User: The target is a putative hydrolase from Actinomycetes.

Target sequence: MSARNIVLIHGAWAGGWVWDRVCGPLKSAGFNPVVVELPGSGSWNPDDVIDLDAVAEHVVAVVESLDGRCTLVGHSGGGIVASQVAELLPSRVAGLAYVAGMMLPSQMDFGMLCIEVGLASPVGISRWLVPVDDGNATVVPPEAGAAVFFHEAPVADAIFAARMLVPQLESARLMAPVWTEERFGTVPRLYVECTLDRTVPIEAQRAMQKLVPGAQVVSLDTDHAPQLSALPELIEAIADFAQNAFSRTRRLEPAATGPSS

Starting minibinder sequence: SDIKEIVEDSVDFLKGIDLEKEDEDELEGIKDLAEDRKKAIKSLREDNDDLDEDEIEALDEGEEFIEDRIEKIEELIEEKRRER

Folding the sequences together gives this model.
Amino acid sequence: MSARNIVLIHGAWAGGWVWDRVCGPLKSAGFNPVVVELPGSGSWNPDDVIDLDAVAEHVVAVVESLDGRCTLVGHSGGGIVASQVAELLPSRVAGLAYVAGMMLPSQMDFGMLCIEVGLASPVGISRWLVPVDDGNATVVPPEAGAAVFFHEAPVADAIFAARMLVPQLESARLMAPVWTEERFGTVPRLYVECTLDRTVPIEAQRAMQKLVPGAQVVSLDTDHAPQLSALPELIEAIADFAQNAFSRTRRLEPAATGPSS
Amino acid sequence: SDIKEIVEDSVDFLKGIDLEKEDEDELEGIKDLAEDRKKAIKSLREDNDDLDEDEIEALDEGEEFIEDRIEKIEELIEEKRRER
Repeated sequence: MSARNIVLIHGAWAGGWVWDRVCGPLKSAGFNPVVVELPGSGSWNPDDVIDLDAVAEHVVAVVESLDGRCTLVGHSGGGIVASQVAELLPSRVAGLAYVAGMMLPSQMDFGMLCIEVGLASPVGISRWLVPVDDGNATVVPPEAGAAVFFHEAPVADAIFAARMLVPQLESARLMAPVWTEERFGTVPRLYVECTLDRTVPIEAQRAMQKLVPGAQVVSLDTDHAPQLSALPELIEAIADFAQNAFSRTRRLEPAATGPSS
Repeated sequence: SDIKEIVEDSVDFLKGIDLEKEDEDELEGIKDLAEDRKKAIKSLREDNDDLDEDEIEALDEGEEFIEDRIEKIEELIEEKRRER
């Protein structure tokens, strides 16, 4: 009856295009993929304040425009946004999947996490960033993007994706979620590990899972962007999780009992 | 051509890095980038049947430069490890 909506949330320097190959297979599996374009990526009004509140409100509006519940999928920094939306609209979110995502503890940004786990600074892509717009934004040189984000993809795909990267407003990247066990904590979660990730290192991915326990885990032996480098495995992980998330919601509605875990 | 431009951009990017100023962790990251660029050049050579002489020359010169850069990086990493 209701569409089984999957809201796809890109990370920093990217855009909805990262999901281009994901949509067809999800549609074929019976889902309705909804690709988000986040404010603060590519272009912005310089007079606007774009922080996590603004970015999350944009996605909340998308979720509220949909019939029924949805599954959120956050890639990289898109995980911060996905967490915040689940906190704001827990009854509208059937499940929450992180694809090498920043599943951060409440009130902790990624920089603080890296310090917590002893990762050297600069981490991942940070060394390569070029400041623009008087330091308010950053860009990723295509050579660095290819080597850090897309190093397991076919070379033509890596070159194309690296050239698609756009300027990123730093206030819309350097964010910390604010969530609670009573809201965010009630939403079933999946963490898709990317074990060869050079930007969100596997150590950081696993530290977040320890600090925010309870997610189902799937491990892919690939780079930061399985959308290009491990597409069939990524589709299977998302589709299986979403199927279970929508099935659990339907099963629980009549009885209103707690999860059987 | 697009191939020559990709190779020249890769070489110029690596040339712009002052390796002597980098610590061991930074050098490891730069090595990863250089290895990726070498892999890209190899793929461009292998995936294109119709390379002209100028494109072949650019690929050869670019690969040689990047290999030399990787060797230099490895020497610097070894040097940094001995200093610890």

All structures and binding effects here come from computation, not measurement.

The first mutant is D2->F, in the binder's first helix, where D2 has no lasting contact with the target. True or false: this swap changes predicted binding very little.

Model: False; predicted binding deteriorates sharply, and the starting design remains the running best. The mutant cannot be placed on the target with confidence. A large aromatic ring may be unwelcome at this end of the helix, but the contacts do not explain the loss.

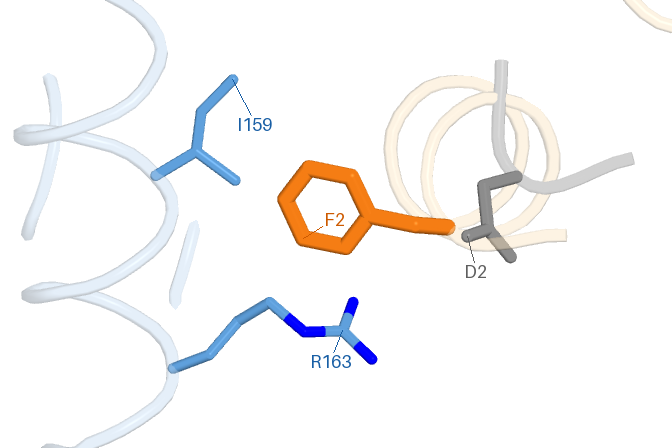
D2->F near target I159 and R163, with the old side chain in gray, the new one in orange and target residues in blue. In every panel, a dashed line is a polar contact in that particular model; the text follows the consensus of the predictions, so the two can differ.

User: Binder I6, also in the first helix, rests against target I159. After I6->V, does predicted binding go down?

Model: Yes, it goes down, so I6 stays. Valine still meets I159, but elsewhere binder E22 loses its salt bridge to target R127, and binder R37 parts from target E143. The shorter side chain may let the binder settle at a less favorable angle.

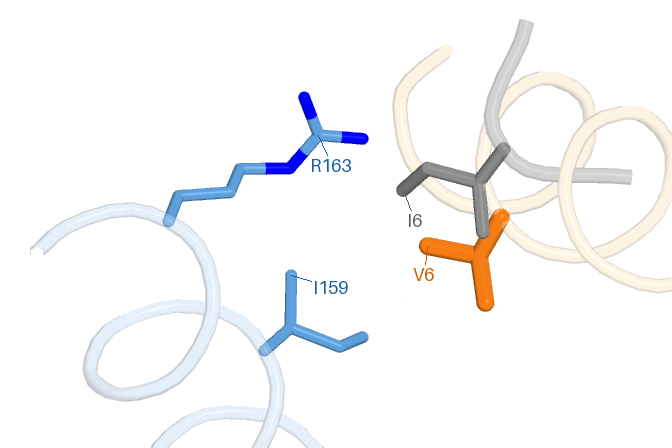
The I6->V swap beside target I159 and R163.

User: Binder G29, in the second helix, only grazes target W128. Describe the predicted binding consequence of G29->S.

Model: Improvement. The swap joins the running best. Serine is also only in faint contact with W128, so the contacts offer no clear cause. One possibility is that replacing flexible glycine steadies the helix.

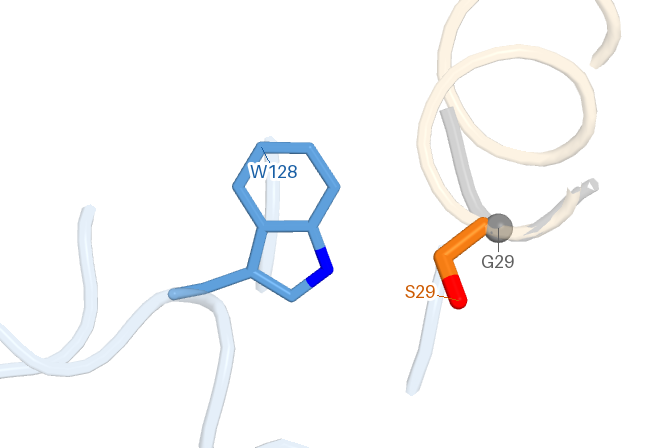
The G29->S swap beside target W128.

User: Binder D36, in the second helix, lies against target A147. Does D36->Y weaken or strengthen the binder's grip?

Model: It greatly weakens the predicted grip and is dropped. Tyrosine reaches target A146 and H151 as well as A147, and binder D25 gains a contact with target A120. Wider contact need not mean a better fit: the ring may crowd this spot, or the aspartate's charge may be missed.

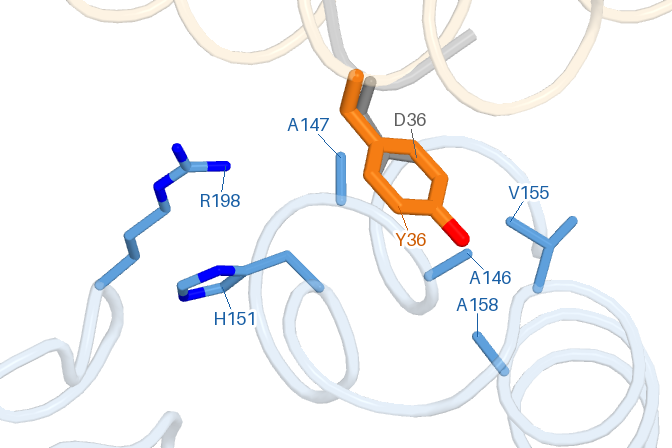
The D36->Y swap among target A146, A147, H151, V155, A158 and R198.

User: Further along the second helix, binder A40 touches target V155. Would A40->T help or hurt the interaction?

Model: It is predicted to help, and is carried forward with G29->S. Threonine keeps the V155 contact and also reaches target I159. Its extra methyl group probably covers more of this hydrophobic patch than alanine can.

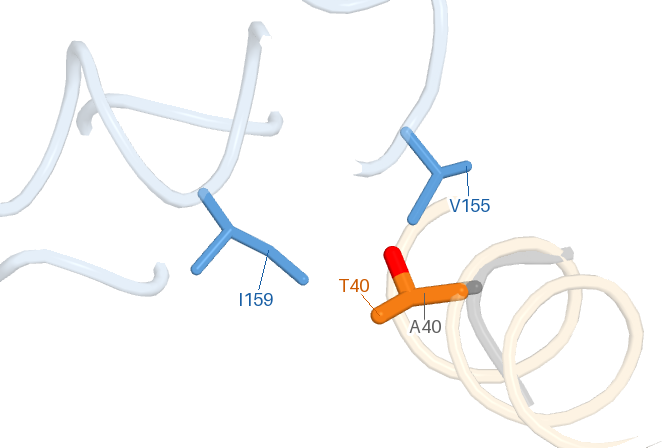
The A40->T swap beside target V155 and I159.

User: With T40 in place, binder D36 still sits against target A147. True or false: D36->Y would boost affinity in this background.

Model: False; predicted affinity falls steeply, and D36 stays. Tyrosine again meets target A146, A147 and H151. Meanwhile target R163 loses both the salt bridge from binder D2 and the contact with binder I6 that the running best has. This suggests that making room for the ring displaces the first helix.

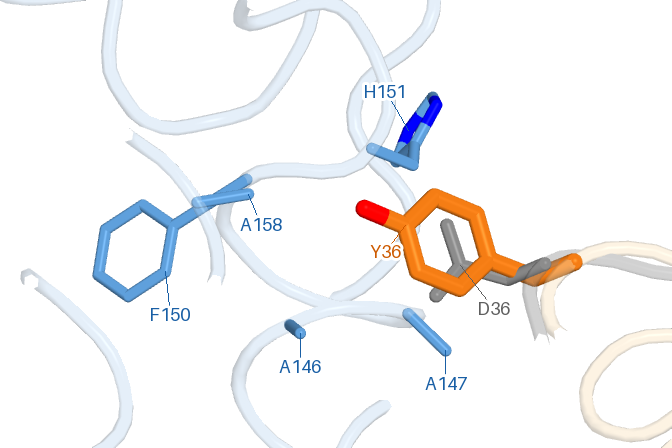
The D36->Y swap among target A146, A147, F150, H151 and A158.

User: Binder R37, in the second helix, leans on target E143. True or false: compared with the running best, R37->L changes binding very little.

Model: False; computed binding deteriorates badly, so R37 is kept. Leucine still touches E143, and binder D36 gains a salt bridge to target R198. However, binder D32 no longer rests against R198, and binder D2 and I6 lose their hold on target R163. A long, polar, positive side chain probably suits the acidic E143 better than a purely hydrophobic one.

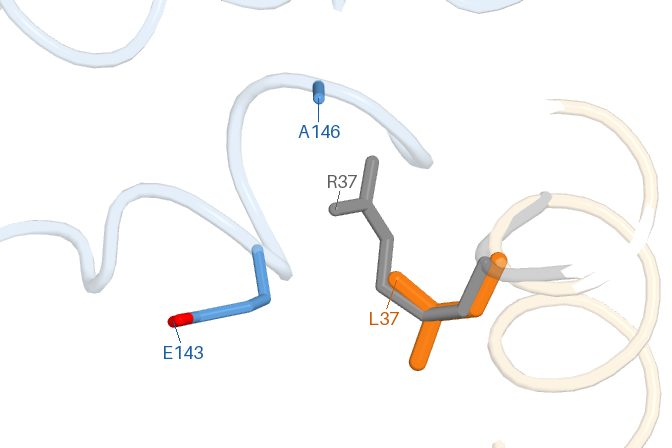
The R37->L swap beside target E143 and A146.

User: Binder S43, in the second helix, contacts target V155. After S43->A, does predicted binding go down?

Model: No, it goes up instead, and S43->A enters the running best. Alanine keeps the V155 contact, and binder K39 now settles against that valine too. Alanine favors helices and has no hydroxyl to satisfy next to a nonpolar surface, either of which could account for the gain.

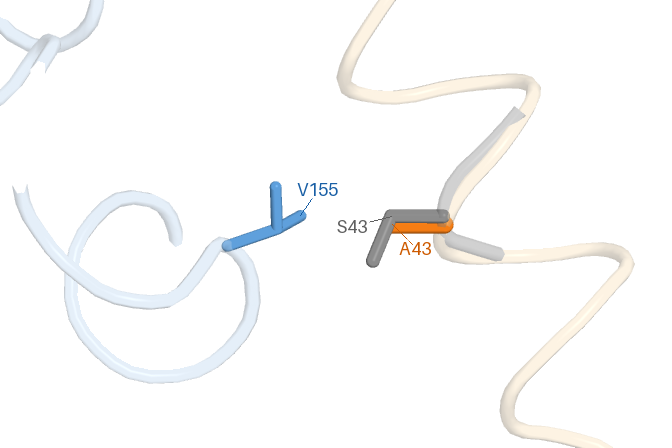
The S43->A swap beside target V155.

User: The running best now carries G29->S/A40->T/S43->A, and its D36 remains against target A147. What is the predicted consequence of D36->Y here?

Model: Decline. It is a large one, and the swap is left out. Tyrosine touches target A146, A147 and H151 as before, while binder D2 loses its salt bridge to target R163 and binder I6 comes away from target I159 and R163. The same outcome across these backgrounds points to a poor fit for tyrosine itself.

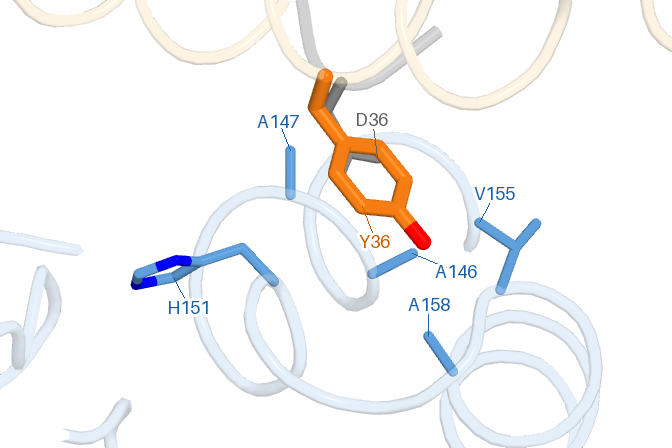
The D36->Y swap among target A146, A147, H151, V155 and A158.

User: Binder E26, early in the second helix, forms a salt bridge with target R127. Does E26->P weaken or strengthen the grip?

Model: It severely weakens the modelled grip, so E26 stays. No reliable bound arrangement emerges. Proline lacks the backbone hydrogen used in helical hydrogen bonds and restricts the chain's shape, so it may distort this stretch in addition to removing the charge.

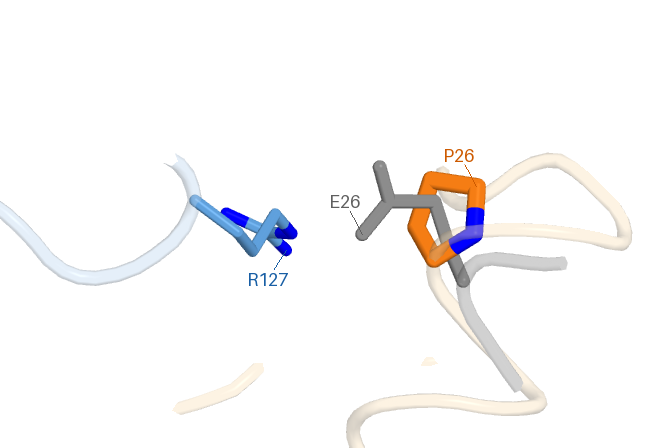
The E26->P swap beside target R127.

User: Binder L33, in the middle of the second helix, nestles against target W128, A144 and A147. Would L33->V help or hurt?

Model: It helps in the prediction and becomes part of the running best. Valine keeps W128 and A147 and trades A144 for target E143, while binder D36 gains a contact with target A146. The smaller hydrophobic side chain may let the helix sit more snugly on this alanine-rich surface.

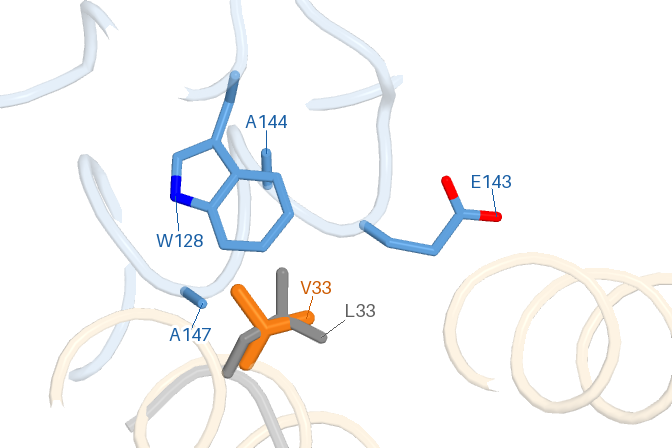
The L33->V swap among target W128, E143, A144 and A147.

User: Binder R37 still lies against target E143. True or false: R37->E would boost affinity for the target.

Model: False; predicted affinity goes down, and the swap is discarded. Glutamate hardly reaches E143, binder D36 loses target A146, and binder K39 no longer rests on target V155. Repulsion between the glutamates is plausible, though charge cannot be the whole story, since neutral leucine cost more in its own comparison.

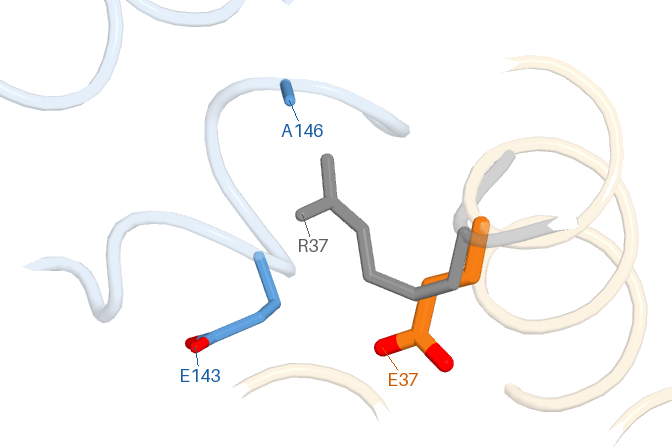
The R37->E swap beside target E143 and A146.

User: Take that same binder arginine next to target E143. True or false: compared with the running best, R37->F changes binding very little.

Model: False; predicted binding deteriorates greatly, and R37 stays. The mutant has no trustworthy placement on the target, so its contacts cannot be read. Together with the leucine result, this suggests that hydrophobic bulk suits the position even less than a reversed charge.

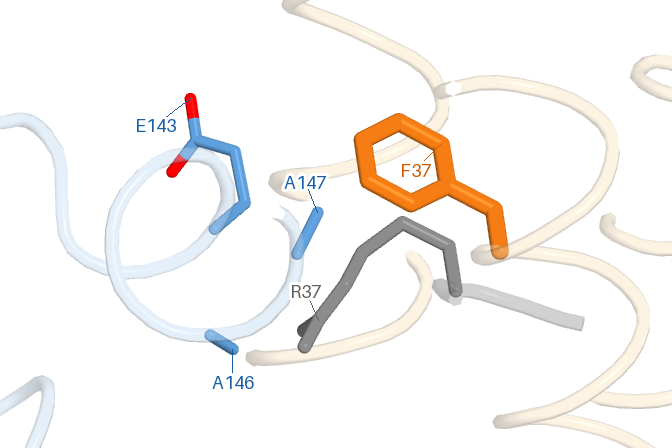
The R37->F swap beside target E143, A146 and A147.

User: Binder E22, in the loop between the first and second helices, makes a salt bridge with target R127. After E22->V, does predicted binding go down?

Model: Yes, it goes down, so E22 is retained. Valine only brushes R127, and binder D36 slips off target A146. The likely cost is the lost charge pairing, which a short nonpolar side chain cannot replace.

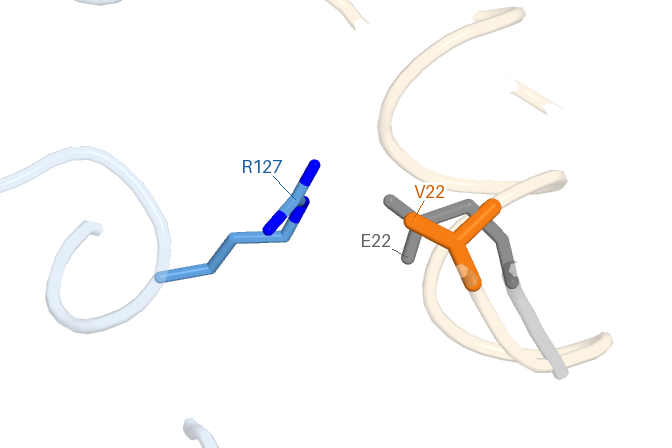
The E22->V swap beside target R127.

User: Binder D9, in the first helix, sits near target E143, and both are negative. Describe the predicted binding consequence of D9->K.

Model: None. The mutant comes out about level, and the running best keeps D9. Lysine removes the like-charge pairing but makes only slight contact with E143, and binder D36 loses target A146. Perhaps the repulsion is mild to begin with, or its relief is offset elsewhere.

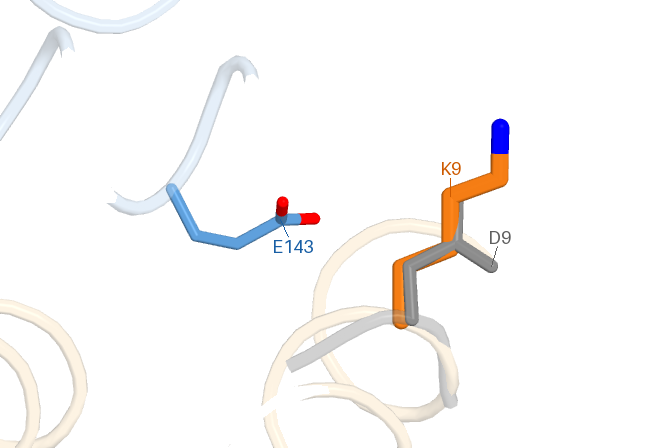
The D9->K swap beside target E143.

User: In the running best, binder E26 lies against target P122 and R127 and keeps its salt bridge to R127. Does E26->Q weaken or strengthen the grip?

Model: Neither; the predicted grip is essentially unchanged, and E26 stays. Glutamine still rests on P122 and R127, although the salt bridge goes, as does the contact between binder D36 and target A146. Shape seems to matter more than charge here, which supports a backbone explanation for the proline result.

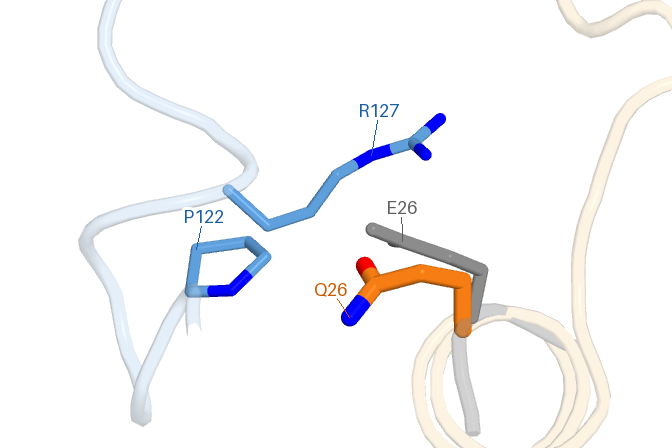
The E26->Q swap beside target P122 and R127.

User: Which design is the best overall?

Model: It is the one carrying G29->S/L33->V/A40->T/S43->A, all in the second helix. It is predicted to bind far better than the starting design, and its interface is modelled with confidence.

Final sequence: SDIKEIVEDSVDFLKGIDLEKEDEDELESIKDVAEDRKKTIKALREDNDDLDEDEIEALDEGEEFIEDRIEKIEELIEEKRRER

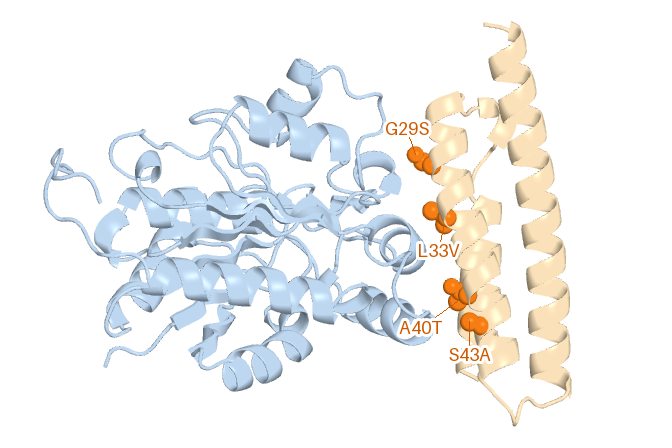
The whole final complex, with the target in pale blue, the binder in pale orange and the side chains that differ from the start as orange spheres.

User: What does this target want from a binder?

Model: The predictions favor compact side chains along the binder's second helix: valine at 33 against target W128, E143 and A147, threonine at 40 against target V155 and I159, alanine at 43 against V155, and serine over glycine at 29. Smaller is not preferred everywhere, since binder position 6, beside target I159 and R163, does better with isoleucine than valine. Binder F13, I17 and I30 give target W128 hydrophobic cover, though no swap tests them.

Among the charged positions, the predictions favor keeping binder E22 paired with target R127, and binder R37 beside target E143. The final model also has salt bridges from binder D2 to target R163 and from binder D32 to target R198, plus a hydrogen bond from binder K39 to the backbone of target H151. Charge appears less important at binder 26, which tolerates glutamine, and at 9, which tolerates lysine.

They argue most strongly against giving the binder phenylalanine at 2, proline at 26, tyrosine at 36, or leucine or phenylalanine at 37, and also against valine at 22 and glutamate at 37.